Antibody mutations against a BolA family transcriptional regulator

The target is a BolA family transcriptional regulator from the DPANN group.

Target sequence: MKFTDQIKQKIELALPGAEVNVLDQSSEHQEHNPVGAHIEVQITYSGFAKKSLLEQHQMIYKILQEEMKEQIHALKIKSKIE

Starting antibody Fv, with heavy chain (HC) and light chain (LC) each numbered sequentially: VH: QVQLQESGAEVMKPGASVKISCKATGYDFTFGPMEWMKQRPGGGLEYIGEINPLFDETYYNEKFKGKATFTADTSSNTAYMQLSSLTSEDSAVYYCARRLPKGEYWGQGTTLTVSS VL: DIELTQSPATLSVTPGDSVSLSCRASQSVSNRLHWYQQKSHEPPRLLIKYASTLQSGIPSRFSGSGSGTDFTLSINSVETEDFGMYFCGQYRRHPTTFGGGTKLEIK

Predicted starting complex, target first:
Amino acid sequence: MKFTDQIKQKIELALPGAEVNVLDQSSEHQEHNPVGAHIEVQITYSGFAKKSLLEQHQMIYKILQEEMKEQIHALKIKSKIE
Amino acid sequence: QVQLQESGAEVMKPGASVKISCKATGYDFTFGPMEWMKQRPGGGLEYIGEINPLFDETYYNEKFKGKATFTADTSSNTAYMQLSSLTSEDSAVYYCARRLPKGEYWGQGTTLTVSS
Amino acid sequence: DIELTQSPATLSVTPGDSVSLSCRASQSVSNRLHWYQQKSHEPPRLLIKYASTLQSGIPSRFSGSGSGTDFTLSINSVETEDFGMYFCGQYRRHPTTFGGGTKLEIK
């Protein structure tokens, strides 16, 4: 299972009903050892209603907090309610 | 090994309240939601709602708002569902369930009987 | 709420037969449709996740297909341990909903 698929699954299990797309953009940021991946998460989730953009992004960081330690070097989030 | 152990069967009178527990072992209890389902004899499954310990958030199916209340205790890895103002319509088997990357896990079920 | 309609309600077969069970959603659930088996006095057991992905430990005679609103669970060469109840469940929108079930019974 690809790392992007593992991230997608983890977010979808943590936020049931979320529509998640995960892109690996590491080749666009030529950083190397011990550089983790450059990951973009695109997420649409109705549970973001009444949450600020900061709160929405903080939820994704919390889900991926272990991956942020070494596996993800940079995380970009595009979140939508609908 | 992931296990969900529910509290034992209950026999209750109409108008009472009951609290069913679901103790989780074998995984990070704070990962995503714990779901609760109801199944009447010979009937299908009904989703009551869920509690997400990671975000300390709950969702209730509209049909069960005011009937069910969810809490969780992360120090004991236990989720709770309280059912209030019991009627015979609440007689059923109640399941807790959890979807994880390694699989989907269900408690053994708690049988609730409400009779006069 | 998204309604799931399962058919047939009962399916009577002889071991060795191949069968298909239908689940129809009232609106699209994309691939967020799962199939469960339930035997008497047991919790449901996940068979198929995301419409077509076989759950680990489930025999390969089970398969799932479909997307959107029309879904099928197929059992190739039914074995005696397969008799019981089968449910579909959707996880696309809150609240999660389940079909009414199909009873697979011996003819």

All structures and effects on binding here are a model's predictions, not measurements.

1. Is the HC F31L mutant worth pursuing for binding? Result: Not for binding; the prediction is about unchanged. In CDR-H1, HC F31 rests against target K10 and L13 on a helix, whereas the smaller leucine only grazes A14. New contacts elsewhere, including a hydrogen bond from LC S30 to target E19, may compensate. The starting design remains the template, the best design so far and the base for the next mutant.

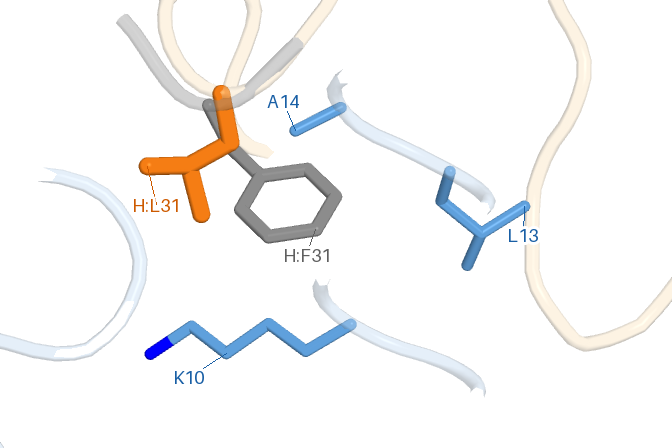
HC F31L beside target K10, L13 and A14, with the old side chain gray, the new one orange and target residues blue. Here and below, any dashes link polar atoms that lie close in one sampled model; some don't hold up in repeat predictions, and the text doesn't count them.

2. Does HC G32V with HC P33I improve complementarity with the target? Result: No, predicted binding worsens greatly. In the template, HC G32 brushes target L13 and A14, and HC P33 sits against A14 and P16. The mutant cannot be placed on the target reliably. Two branched side chains may reshape CDR-H1, but their effects cannot be separated here.

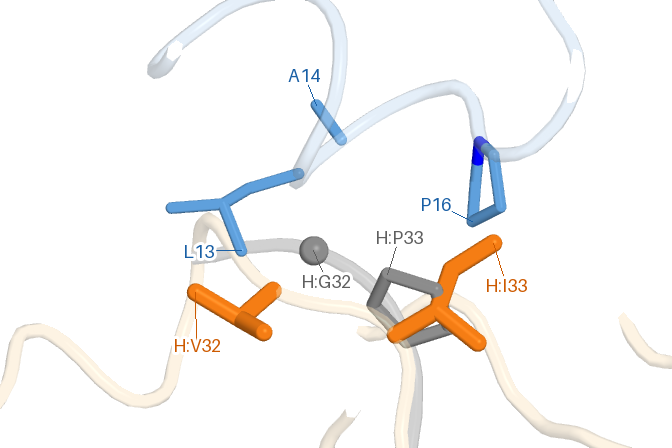
HC G32V and P33I with target L13, A14 and P16.

3. Is LC R92I likely to make the binder stickier? Result: No, it is predicted to be less sticky. LC R92, in CDR-L3, lies along target E19 on a strand and forms a salt bridge with it. Isoleucine has no charge and only skims G17. Some packing appears elsewhere, but apparently too little to offset the lost bridge and the contacts HC L54 also gives up.

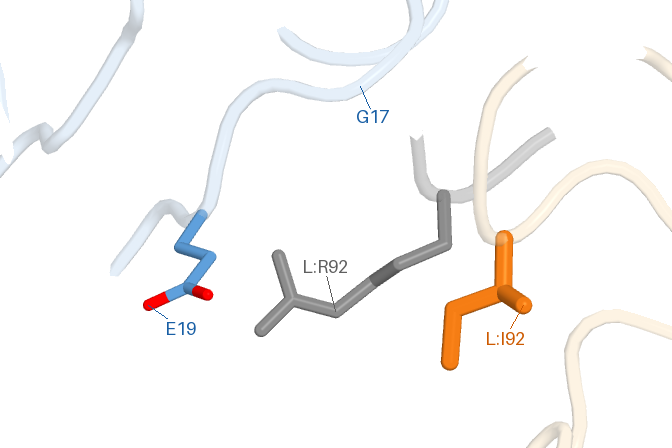
LC R92I with target G17 and E19.

4. Would LC R92N with LC H94F disrupt binding? Result: Yes, modelled binding is weaker. Asparagine is polar but short and neutral, and it trades the E19 salt bridge for a faint touch on target G17. LC H94 grazes target P16, while phenylalanine finds no stable contact. The missing charge is a plausible cause, though the second mutation may contribute.

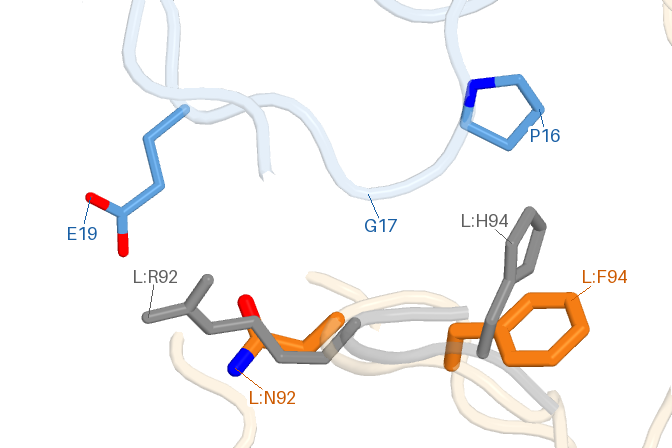
LC R92N and H94F with target P16, G17 and E19.

5. Does HC G32I raise, lower or preserve binding? Result: It roughly preserves predicted binding. Isoleucine packs against target L13, which glycine hardly reaches. However, HC F31 shifts from L13 toward A14 and I63, and LC R32 loses its salt bridge to target E12. Gains and losses seem to cancel, and the template stays.

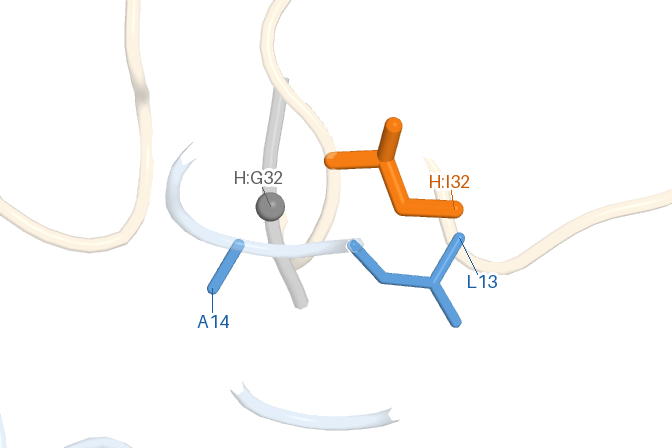
HC G32I with target L13 and A14.

6. Is the HC N52S and HC F55R mutant worth pursuing? Result: No, it is predicted to bind far worse. In CDR-H2, HC N52 hydrogen-bonds to the backbone of target A14, and HC F55 nestles among L15, M59, K62 and I63. The mutant has no dependable bound structure. Serine may be too short for that bond, and arginine brings charge to a mostly greasy patch beside a lysine; either could be responsible.

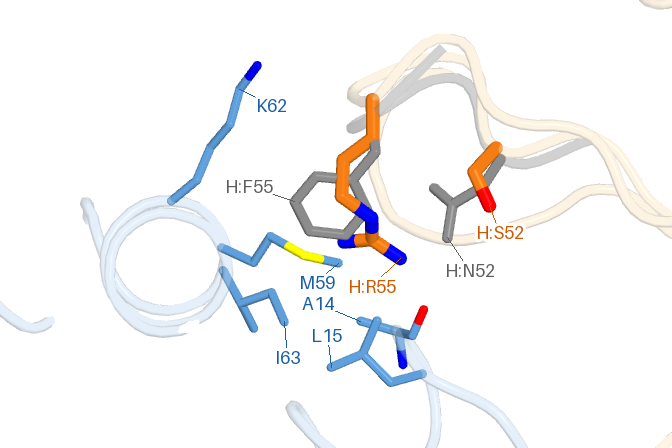
HC N52S and F55R, overlaid on the template's pose, with target A14, L15, M59, K62 and I63.

7. Does HC L54Y with HC P101I improve complementarity? Result: Yes, predicted binding improves. Tyrosine keeps leucine's packing on target K62 and I63 and its backbone hydrogen bond to K62, and adds hydrogen bonds to Q65 and the K62 backbone. In CDR-H3, isoleucine extends proline's contact with target L13 to Q9. Nearby, HC R98 gains a hydrogen bond to the L13 backbone. Both mutations plausibly help, and both enter the template.

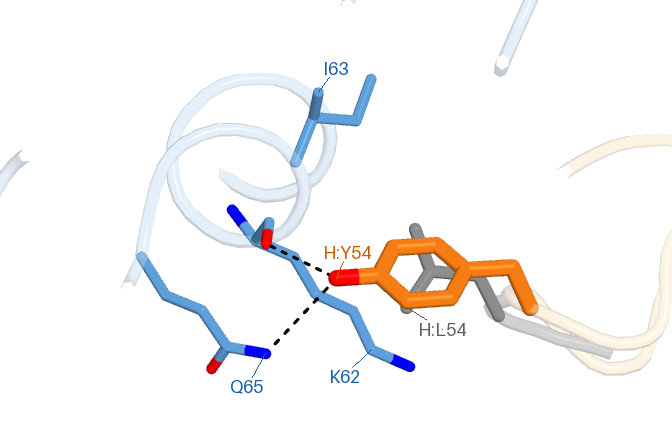
HC L54Y with target K62, I63 and Q65.

8. Is HC I101L with LC Y50K likely to make the binder stickier? Result: Yes, it is expected to be stickier. Leucine covers target Q9 and L13 just as isoleucine does. In CDR-L2, tyrosine scarcely meets target E12, but lysine forms a salt bridge with it. That charge pair is the visible gain, although a better leucine fit cannot be excluded. Both mutations are carried forward.

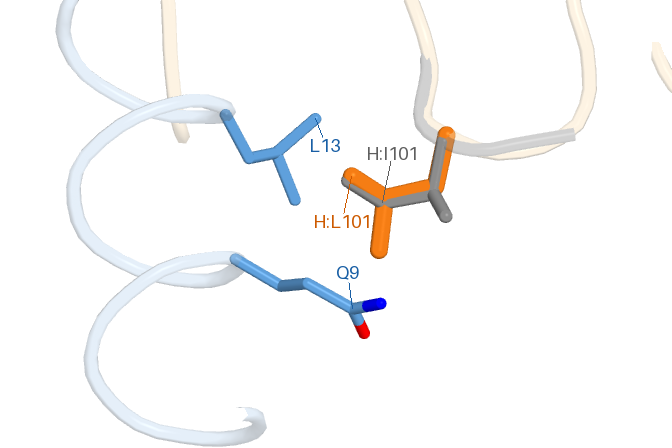
HC I101L with target Q9 and L13.

9. Would HC R98F with HC R99E disrupt binding? Result: Yes, severely, in the prediction. HC R98 hydrogen-bonds to the backbone of target L13, and HC R99 lightly touches L13 and P16. No trustworthy complex emerges for the mutant. Phenylalanine cannot donate that side-chain bond, and exchanging two positive charges for one negative may suit this partly acidic surface poorly.

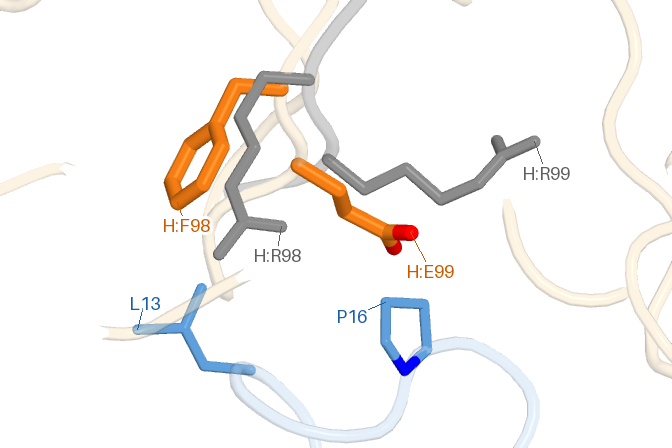
HC R98F and R99E with target L13 and P16.

10. Does HC L101P raise, lower or preserve binding? Result: It sharply lowers predicted binding. Restoring the original proline keeps contact with target L13 but loses Q9, and LC H94 leaves target Y45. This single mutation shows that position 101 matters in the present template, probably because leucine reaches further along the helix and constrains the loop differently.

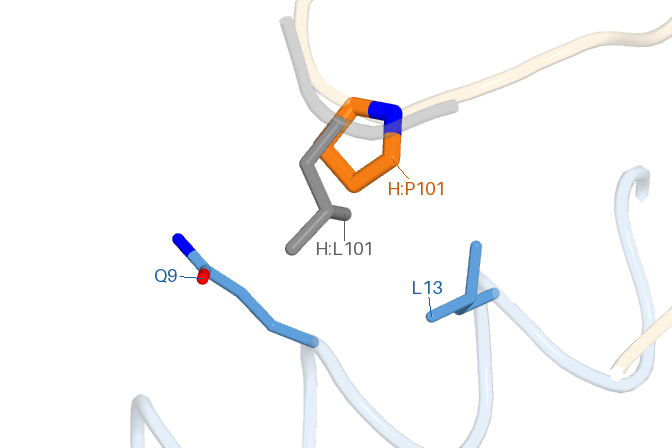
HC L101P with target Q9 and L13.

11. Is the HC N52L mutant worth pursuing? Result: No, modelled binding is far worse. Leucine is close to asparagine in size, but it cannot hydrogen-bond to the backbone of target A14 and only brushes A14, L15 and Y45. HC Y54 also loses target I63, and HC R98 its bond to L13. The amide appears to help seat the heavy chain.

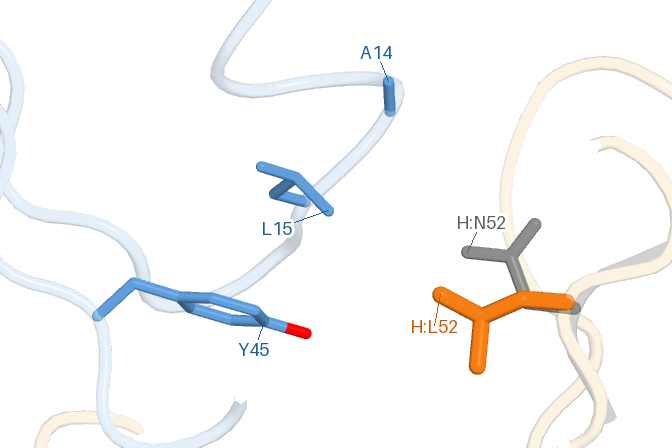
HC N52L with target A14, L15 and Y45.

12. Does HC P33V improve complementarity? Result: No, predicted binding worsens greatly. HC P33 lies against target P16, and with valine the model finds no convincing placement. Proline's ring may supply both a close fit and a fixed loop shape. Losing it could also explain mutant 2, especially as position 32 tolerates isoleucine in mutant 5.

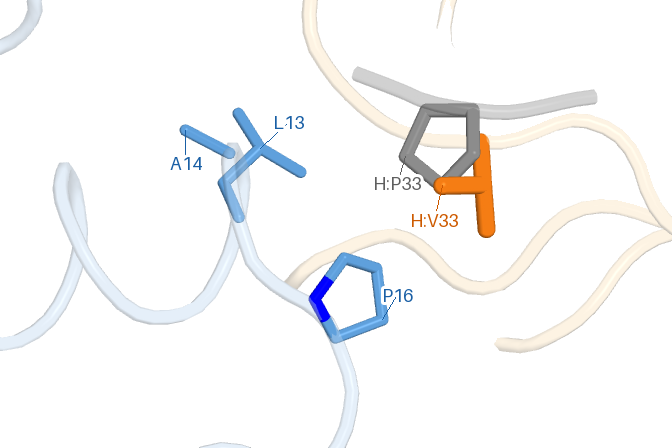
HC P33V with target L13, A14 and P16.

13. Is LC R92S likely to make the binder stickier? Result: No, it is predicted to be far less sticky. Serine cannot replace arginine's salt bridge to target E19, and the binding mode becomes uncertain. Together with the isoleucine and asparagine mutants, this suggests that the position needs a long, positive side chain.

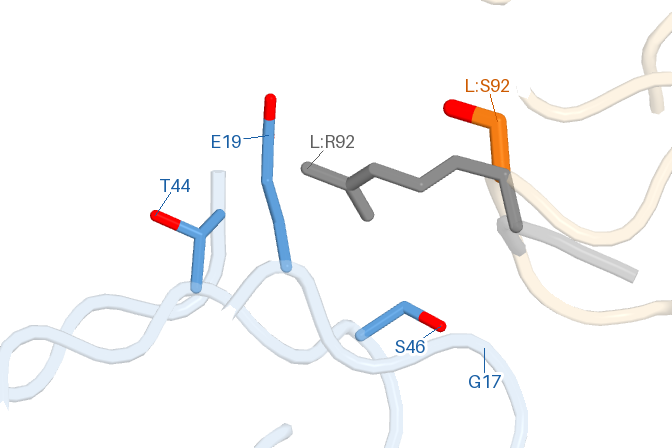
LC R92S with target G17, E19, T44 and S46.

14. Would HC L101F with LC K50A disrupt binding? Result: Yes, computed binding falls steeply. Phenylalanine keeps leucine's contact with target Q9 but loses L13, while alanine gives up the E12 salt bridge and makes no lasting contact. HC R98 also loses its bond to the L13 backbone. An awkward ring, a missing charge or both may be at fault.

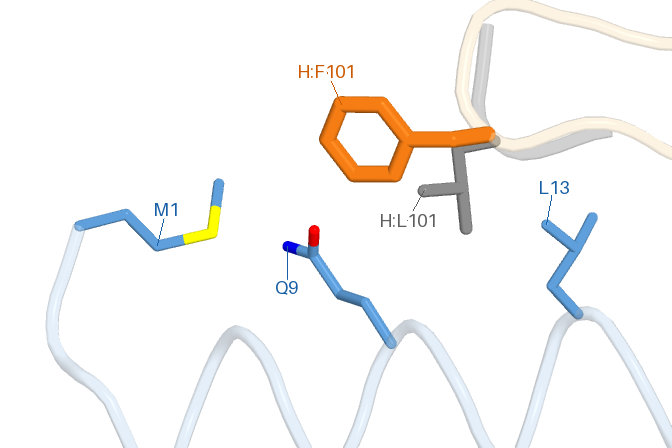
HC L101F with target M1, Q9 and L13.

15. Does LC R32W raise, lower or preserve binding? Result: It greatly lowers predicted binding. In CDR-L1, LC R32 forms a salt bridge with target E12, packs on G17 and hydrogen-bonds to the A18 backbone, though it sits near the like-charged K8. Tryptophan retains only G17, and HC R98, LC Y91 and LC H94 lose contacts too. A bulky neutral ring seems ill suited to this spot between glutamates.

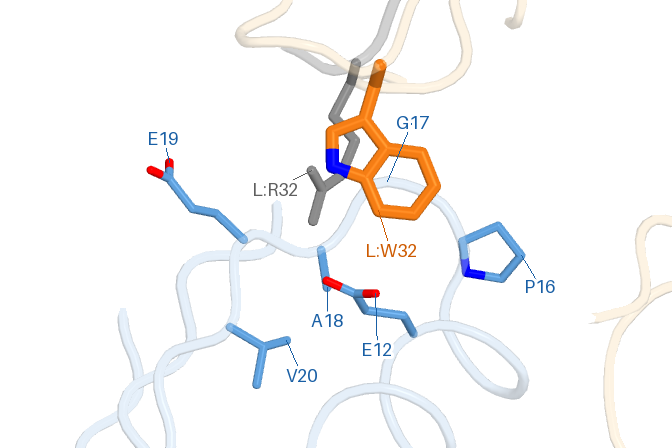
LC R32W with target E12, P16, G17, A18, E19 and V20.

16. Is the HC G32Q and LC S30L mutant worth pursuing? Result: No, it is expected to bind far worse. HC G32 only skims target L13 and A14, and LC S30 just reaches E19, yet the mutant has no reliable docked structure. Such light contacts do not explain the loss, and neither mutation can be singled out.

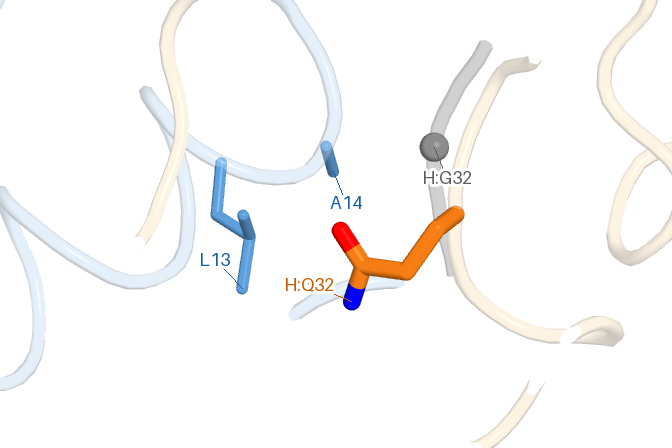
HC G32Q, overlaid on the template's pose, with target L13 and A14.

17. Does LC R32K improve complementarity? Result: Yes, predicted binding improves. Lysine keeps the packing on target G17 and gives up the bonds to E12 and A18, forming a salt bridge with E19 instead. It also escapes the close approach to target K8. Since LC K50 already pairs with E12, the charge is probably better used at E19. This mutant becomes the template.

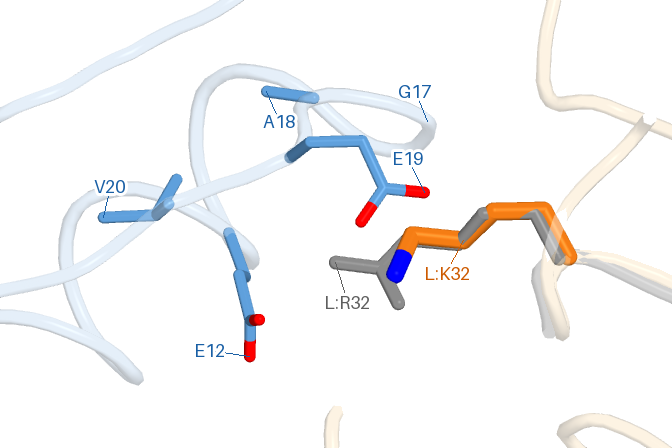
LC R32K with target E12, G17, A18, E19 and V20.

The best design overall carries HC L54Y, HC P101L, LC R32K and LC Y50K. It is predicted to bind far better than the start, with a confidently modelled interface.

Final sequence: VH: QVQLQESGAEVMKPGASVKISCKATGYDFTFGPMEWMKQRPGGGLEYIGEINPYFDETYYNEKFKGKATFTADTSSNTAYMQLSSLTSEDSAVYYCARRLLKGEYWGQGTTLTVSS VL: DIELTQSPATLSVTPGDSVSLSCRASQSVSNKLHWYQQKSHEPPRLLIKKASTLQSGIPSRFSGSGSGTDFTLSINSVETEDFGMYFCGQYRRHPTTFGGGTKLEIK

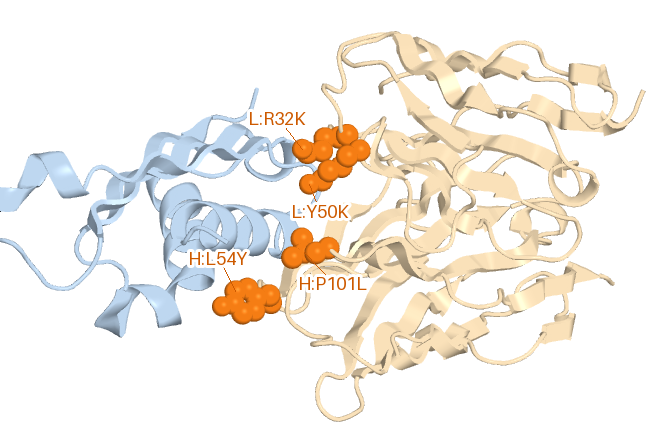
The final complex, with the target pale blue, the binder pale orange and side chains that differ from the start as orange spheres.

What does this target want from a binder? The predictions favor a heavy chain that combines nonpolar packing with hydrogen bonds to the target's backbone. HC L101 covers target Q9 and L13, HC P33 meets P16, and HC N52 and R98 bond to the backbones of A14 and L13. Aromatic HC Y54 and F55 cover K62 and I63, with the tyrosine also bonding to Q65. The evidence is most direct for HC P33, N52 and L101, each changed on its own.

On the light chain, the predictions favor long, positive side chains facing the target's glutamates: LC K50 at E12, and LC K32 and R92 at E19. Placement seems to matter as well as charge, since lysine outperforms arginine at LC 32. The modelled salt bridges from LC R93 to target E82 and HC E57 to target K51 remain untested.

The predictions argue against neutral residues at LC 92, tryptophan at LC 32, leucine at HC 52, proline at HC 101 and replacing HC P33. They also disfavor, as pairs, HC N52S with F55R, HC R98F with R99E, HC L101F with LC K50A, and HC G32Q with LC S30L. Leucine at HC 31 and isoleucine at HC 32 are each tolerated in the starting design but bring no predicted gain.